# Mutating an antibody Fv against a PASTA domain-containing protein

The starting design is an antibody Fv set against a PASTA domain-containing protein from Nocardiaceae, with its heavy chain (HC) across strands and loops and its light chain (LC) beside one loop. All structures and outcomes here are computed predictions, and none has been measured.

Target sequence: MAPTSSAPVLVPMPAVVCMNLQTAQNTIQAAGVFFSRSADATGAGRMQVLDSNWVVVGQQPSPGELVGEGDAVLSVVKIGEPNPC

Starting design: VH: QVQLQQSGPRLVRPSQTLSLTCAISGDSSSIRLAFWSWIRQSPSRGLEWLGRTFISKSGSNDYAVSVKSRITVNPDTSRNQFTLQLNSVTPEDTALYYCARQPVIPTPLGPNVFDYWGQGTLVTVSS VL: QSALTQPASVSGSPGQSITISCTGTSSNIGNYDGVNWYQQHPDKAPKVLLYEVSKRASGVSSRFSGSKSGNTASLTISGLQAEDQADYHCSSADDDGKQVFGGGTKLTVL

Backbone model:
Amino acid sequence: MAPTSSAPVLVPMPAVVCMNLQTAQNTIQAAGVFFSRSADATGAGRMQVLDSNWVVVGQQPSPGELVGEGDAVLSVVKIGEPNPC
Amino acid sequence: QVQLQQSGPRLVRPSQTLSLTCAISGDSSSIRLAFWSWIRQSPSRGLEWLGRTFISKSGSNDYAVSVKSRITVNPDTSRNQFTLQLNSVTPEDTALYYCARQPVIPTPLGPNVFDYWGQGTLVTVSS
Amino acid sequence: QSALTQPASVSGSPGQSITISCTGTSSNIGNYDGVNWYQQHPDKAPKVLLYEVSKRASGVSSRFSGSKSGNTASLTISGLQAEDQADYHCSSADDDGKQVFGGGTKLTVL
């Protein structure tokens, strides 16, 4: 009955810029993509140990574009650092 | 494609304020999803990052410690441009000034690199 | 003085390999993999060569490679060519997200 699917599941990417990283990841998971990635927007490469301490300043793909598992990238800065929000 | 066009005076007297403007053309996501920096270059110090902003209504910026007491960078979202103001200049501020984009998302040139630069403005500080 | 230390000049002959070092601290190089390299020809703005230590920007020749050990990053140019004669800059960010550059290295091809 259930089809055997080899195609990746794609969902419209939510708008998550200006959320804290934890909320952004929860929002993406609720849209149907469990695994997303984050990176330090300053280029330093600082690890996001506690996600609620970071703010999303960039996302790929853009809101509404299709995204699959592992394809979303959230660019973040620490709370209190310069951001567009 | 993103293009940066600089303008501003090329000669500034000591103790005055150095002011430069960087006008940006490009699509809205390329402008919004990036830091916009001022960088200067001199023979004695090489490239020196001065500070950065987002093109947004946020007032929050980041500045190099060496100039923090004298620098202001102001975005102007209505004109897609940003300015450098460096107060109380001395001859040591003589340099070639660039504005540059640093994307916060991946691009073919890489994330977090200075990928697009203005044409440069040689500013001389002398009496 | 520059936050990152590069040799002021390096020279090589066509076909040789040369390496340019970029030394910082644990807070800007050692703990992180965010080192970038730029090439700058006279009267031009810098152009991206490498990012994240060793990744080549689109369109950059595989003759350019990068590595990092401890607090020192290295740019290696193999098969040196006349057009490689330029200034080379390393950059990184530190623990506070501030951007830092090396003092630059002038490469002469003899």

Numbering is sequential along each chain. Binder residues are marked HC or LC, and unmarked residues belong to the target.

In CDR-H3, HC V104 rests against A41, V57 and S75 and hydrogen-bonds to S75 through its backbone, while HC I105 covers G58. HC F35 also meets A41. HC F54, HC S56 and HC D62 line the P82–P84 stretch. LC Y32 lies along A44–R46, and LC Q99 hydrogen-bonds to the T42 backbone.

Each round mutates the parent sequence, meaning the best design so far.

## Round 1: HC G59W + HC I105L + LC N28D

These mutations modify the binder, and its predicted affinity falls sharply. The variant cannot be placed reliably. Of the replaced residues, only HC I105 has a steady contact, with G58. Leucine branches differently and may fit there poorly, but the added tryptophan or charge could also be responsible. The parent sequence stays.

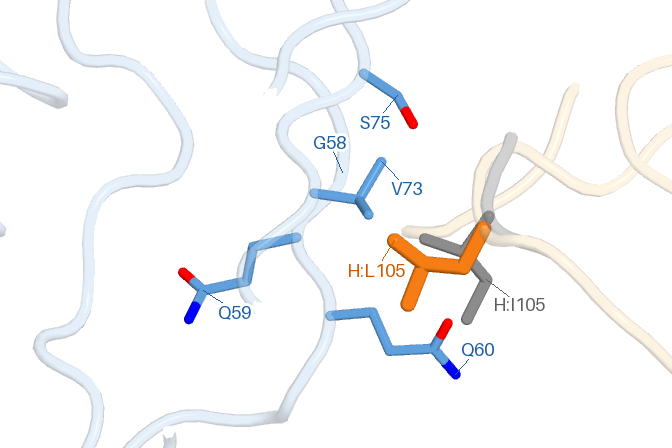
HC I105L is overlaid on the parent pose near G58, Q59 and Q60, with the old side chain gray, the new one orange and target residues blue. The close-ups each come from a single predicted structure, whose polar contacts are dashed; the discussion ignores those that don't recur across predictions.

## Round 2: HC S56Q + HC P111M + LC D96S

With these mutations, the binder is predicted to hold the target more firmly. HC Q56 stays against P84 but loses serine's hydrogen bond to its backbone. HC M111 reaches A39 and S75 lightly, where proline has no steady contact. LC S96 still grazes R46 and E81, now without a negative charge near the glutamate. HC K57 also settles against P84 and C85. No single mutation can be credited, and all three carry forward.

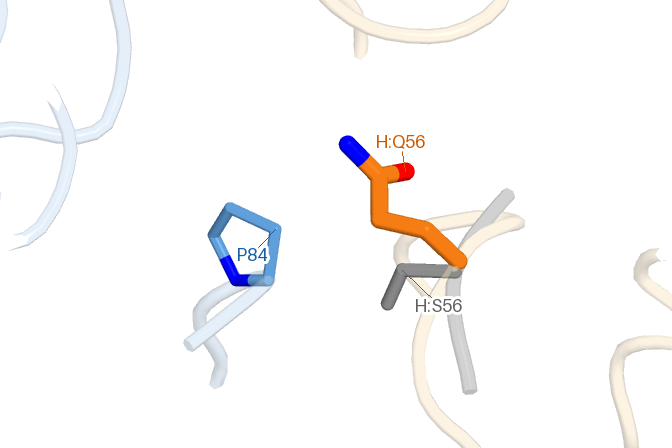
HC S56Q is shown beside P84.

## Round 3: HC V104S + HC I105T + LC D94M

With this set in place, modelled engagement is far worse than for the parent sequence, which is retained. No dependable pose emerges. HC V104 and HC I105 supply nonpolar contact with A41 and G58, which smaller, hydroxyl-bearing side chains probably cover less well. LC D94 only brushes A44 before its replacement.

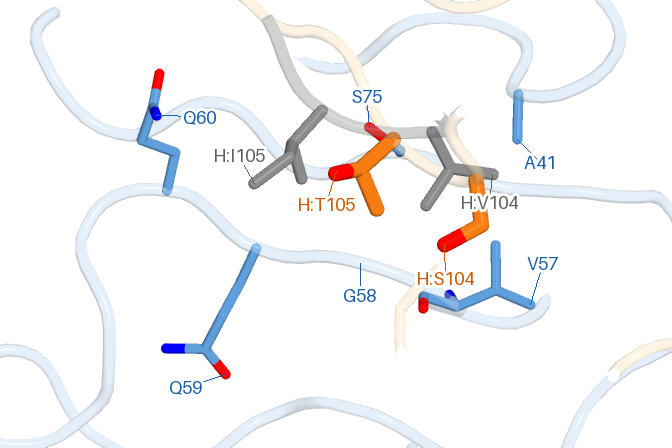
HC V104S + HC I105T is overlaid on the parent pose near A41, V57, G58 and S75.

## Round 4: HC F35L + HC Q102L + LC S96G

The binder takes these mutations, and its computed affinity drops steeply. Its placement becomes uncertain. Leucine removes the HC F35 ring that meets A41, plausibly leaving a gap, while the other mutations replace residues with only marginal contacts. None is kept.

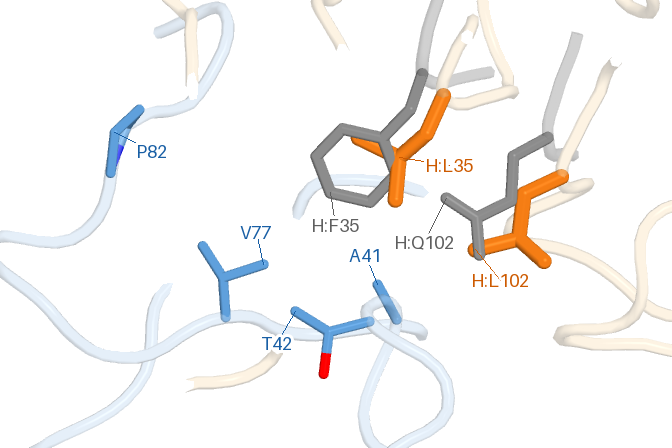
HC F35L + HC Q102L is shown with A41, T42, V77 and P82.

## Round 5: HC K57M + LC S96E

With this pair, the binder is expected to hold the target much less firmly. HC M57 meets P82 instead of P84 and C85, and HC Q56 also leaves P84. New hydrogen bonds between HC S58 and N83 apparently fail to compensate. LC E96 loses serine's light contacts, perhaps through repulsion from E81. The pair is dropped.

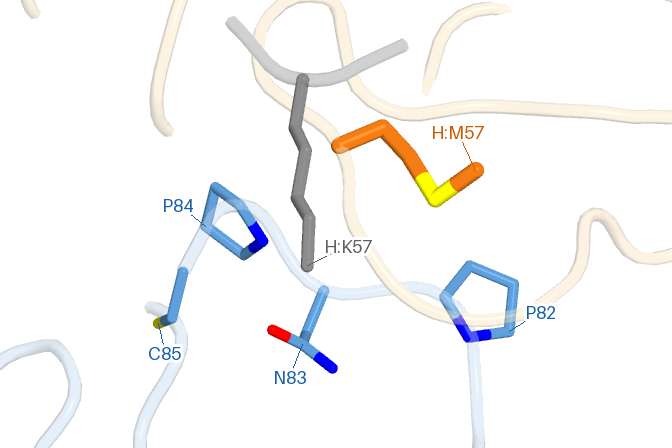
HC K57M is shown with P82, N83, P84 and C85.

## Round 6: HC K57F + HC P106H

With both mutations in place, predicted engagement falls far below that of the parent sequence, which stands. The new contacts cannot be assigned. In the parent, HC K57 lies against P84 and C85, and HC P106 against Q60. A rigid ring may substitute poorly for flexible lysine, and losing proline may loosen CDR-H3.

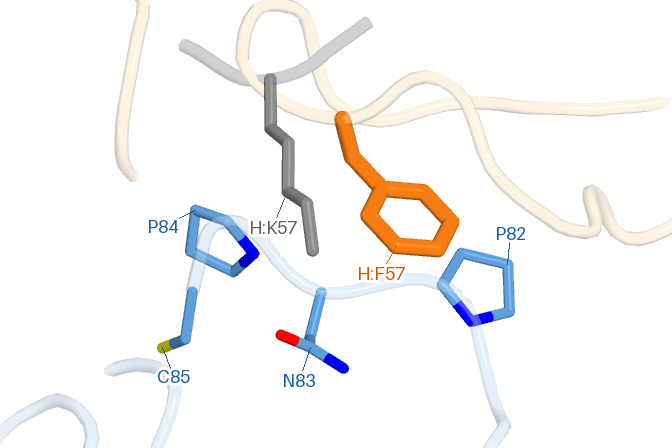
HC K57F is shown beside P82 through C85.

## Round 7: HC K57H + LC G97Y

This pair alters the binder, and its modelled affinity falls sharply. HC H57 only skims N83 and C85, giving up lysine's closer contact with P84 and C85. LC Y97 lies more fully against A44 and R46 than glycine does, but neither mutation is kept. Three unfavorable replacements suggest that HC K57 matters, although each has a companion mutation.

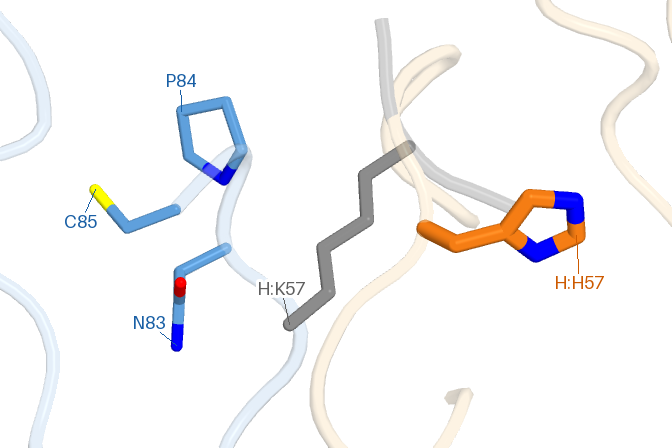
HC K57H is shown with N83, P84 and C85.

## Round 8: HC L33F + HC F35W + HC Q56F

With these aromatic residues, the binder holds the target more firmly in the prediction. HC F33 covers V17, G58 and Q59, whereas leucine only grazes V57 and G58. HC W35 trades nonpolar contact with A41 for a hydrogen bond to its backbone, which the indole NH makes possible, and also reaches P82. HC F56 keeps P84 and adds V17.

Elsewhere, HC R52 bonds to the T42 backbone, and HC V104 and HC I105 close against S75 and Q59, respectively. Fuller surface coverage probably explains the gain, and the whole set enters the parent sequence.

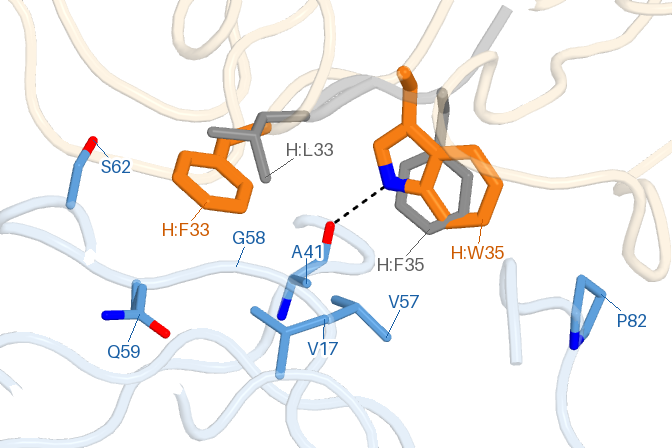
HC L33F + HC F35W is shown with V17, A41, G58, Q59 and P82.

## Round 9: HC V104G + HC P106I + LC D94T

With this set in place, the target is predicted to be engaged far worse than by the parent sequence. No trustworthy pose results. Glycine removes the HC V104 side chain from A41 and S75, and isoleucine replaces the proline lying against Q60 and V73. Both could make CDR-H3 more mobile. The set is discarded.

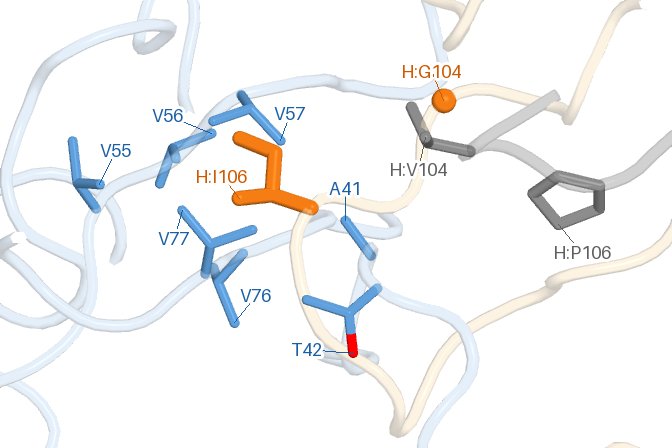
HC V104G + HC P106I is overlaid on the parent pose, with A41, T42, V57 and V77 drawn.

## Round 10: HC S29D + LC Y32V

These mutations modify the binder, and its predicted affinity holds roughly steady. HC D29 turns a faint contact with S62 into a hydrogen bond. LC V32 only brushes A44, where tyrosine covers A44 and G45. The gain and loss may cancel, and the parent sequence is unchanged.

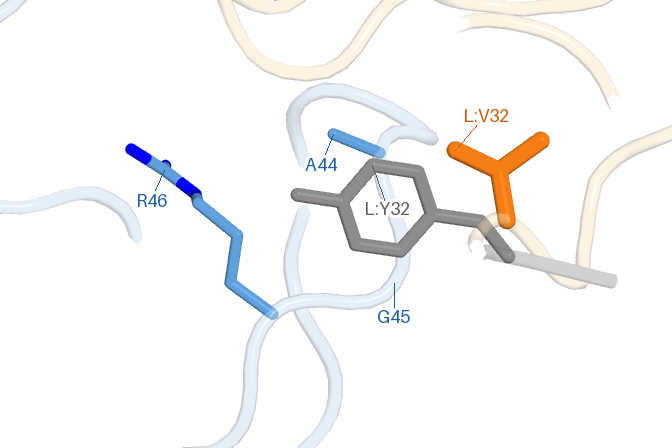
LC Y32V is shown with A44, G45 and R46.

## Round 11: HC R52N + HC V104E

With this pair, the binder's computed hold on the target is much weaker. The pose is unresolved. Asparagine may be too short to reproduce the HC R52 bond to the T42 backbone, and glutamate would bring a charge into valine's close contact with A41 and S75. Neither carries forward.

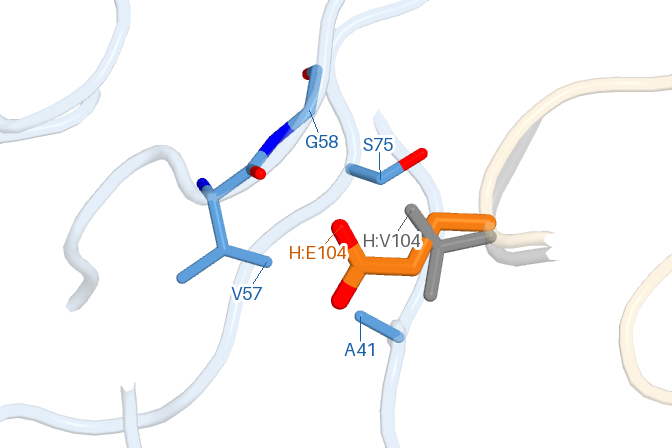
HC V104E is overlaid on the parent pose near A41, V57, G58 and S75.

## Round 12: HC S29L + HC F33Y + LC Q99T

With these mutations in place, modelled engagement is worse than for the parent sequence, which stays. HC Y33 retains V17 and G58 but loses Q59. LC T99, shorter than glutamine, loses the bond to the T42 backbone, while HC L29 remains marginal at S62. HC M111 gains contact with A39, but HC F54, HC D62 and HC I105 lose V57, P82 and Q60, respectively, suggesting a wider shift.

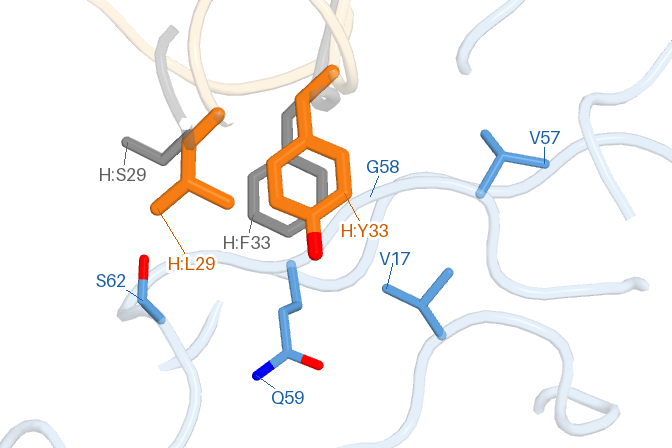
HC F33Y + HC S29L is shown with V17, G58, Q59 and S62.

## Round 13: HC F56S + LC G97T

This pair changes the binder, and its predicted affinity rises. HC S56 gives up V17 but stays against P84 and recovers the starting hydrogen bond to its backbone. LC T97 rests on T42 and E81, apparently filling space that glycine leaves open, and HC M111 settles against A39. Both mutations carry forward, though their separate effects are unknown.

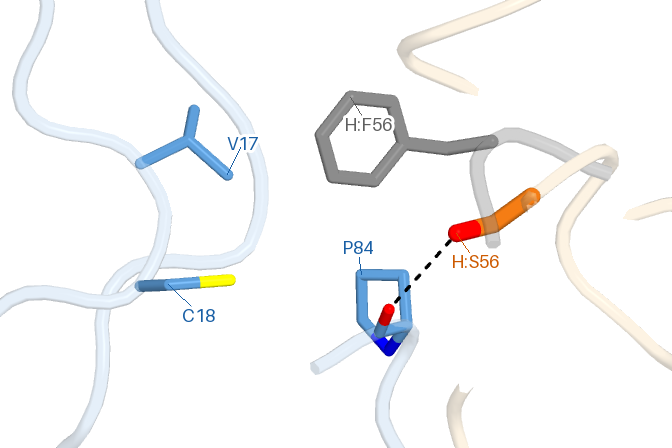
HC F56S is shown with V17, C18 and P84.

## Round 14: HC N61F + HC M111H

With these mutations, the binder is expected to hold the target less firmly. HC H111 only skims A39, perhaps because its polar ring adapts less readily than methionine. HC F61, like asparagine, hardly reaches P82, and HC S58 loses a hydrogen bond to the P84 backbone. The parent sequence stands.

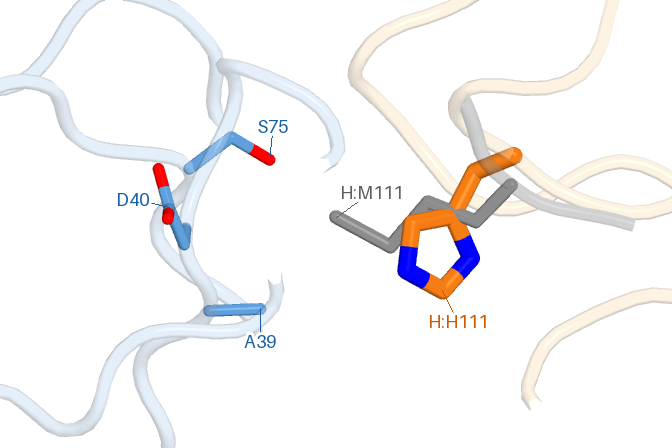
HC M111H is shown with A39, D40 and S75.

## Round 15: HC F33L + HC L109G + LC T97G

With this set in place, computed engagement is weaker than for the parent sequence, which is retained. HC L33 loses V17 and only grazes V57–Q59, while LC G97 loses E81 and keeps a faint contact with T42. These reversions suggest that the larger residues help. HC position 109 has no steady contact either way, although glycine could affect the loop's shape.

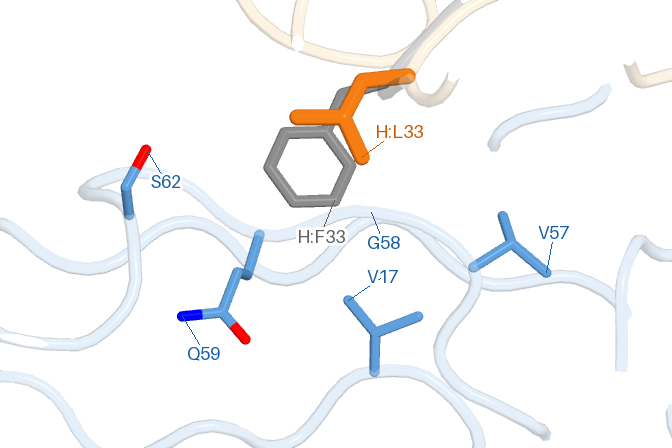
HC F33L is shown with V17, V57, G58 and Q59.

## Round 16: HC F54V + HC P106V + HC N112T

The binder takes these mutations, and its modelled affinity drops steeply. It has no reliable placement. In the parent, HC F54 spans V57, N83 and P84, HC P106 meets Q60 and V73, and HC N112 bonds to the D40 backbone. Short, branched replacements may lack the necessary reach or shape, and none is kept.

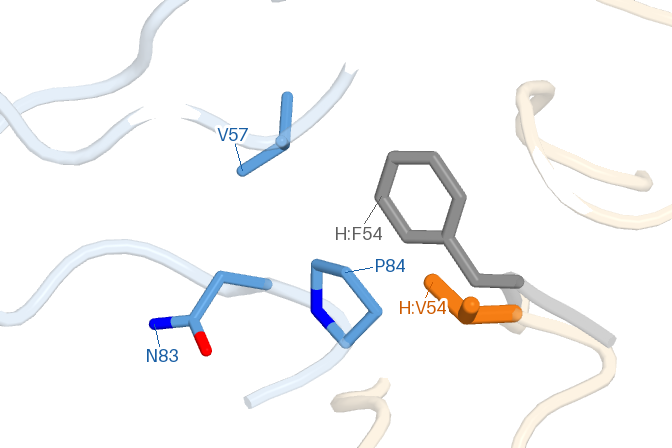
HC F54V is overlaid on the parent pose near V57, N83 and P84.

## The final design and what the predictions favor

The best design comes from round 13 and is predicted to bind far better than the start. It carries HC L33F + HC F35W + HC P111M + LC D96S + LC G97T, with HC position 56 back at serine.

Final design: VH: QVQLQQSGPRLVRPSQTLSLTCAISGDSSSIRFAWWSWIRQSPSRGLEWLGRTFISKSGSNDYAVSVKSRITVNPDTSRNQFTLQLNSVTPEDTALYYCARQPVIPTPLGMNVFDYWGQGTLVTVSS VL: QSALTQPASVSGSPGQSITISCTGTSSNIGNYDGVNWYQQHPDKAPKVLLYEVSKRASGVSSRFSGSKSGNTASLTISGLQAEDQADYHCSSADDSTKQVFGGGTKLTVL

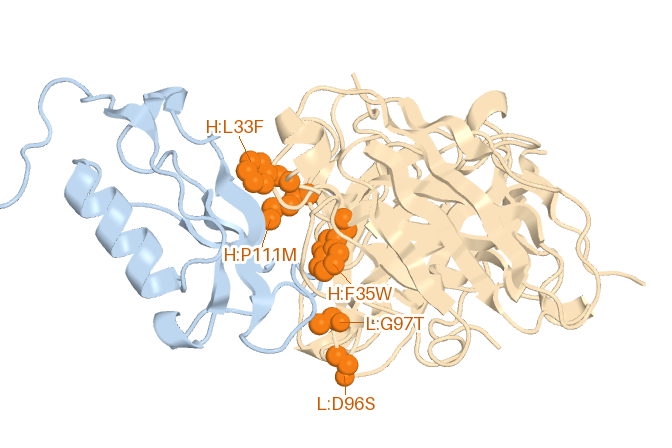
The final complex shows the target in pale blue and the binder in pale orange, with side chains that differ from the start as orange spheres.

Because mutations always come in groups, preferences at single positions are inferences. The predictions favor a nonpolar CDR-H3, with HC V104, HC I105 and HC P106 against A41, Q59, Q60, V73 and S75, and flexible HC M111 at A39. They also favor aromatic coverage, from HC F33 over V17, G58 and Q59, HC W35 at P82, and HC F54 across V57, N83 and P84.

Around these contacts, the favored side chains donate hydrogen bonds to the target's backbone: HC W35 to A41, HC N112 to D40, HC R52 and LC Q99 to T42, and HC S56 and HC S58 to P84. LC T97 suits the space by T42 and E81, while HC position 56 appears tolerant of varied chemistry.

The predictions argue against small, polar or charged replacements for HC V104, removing HC P106 or HC K57, shrinking the interface aromatics of the HC, and placing an acidic residue at LC position 96.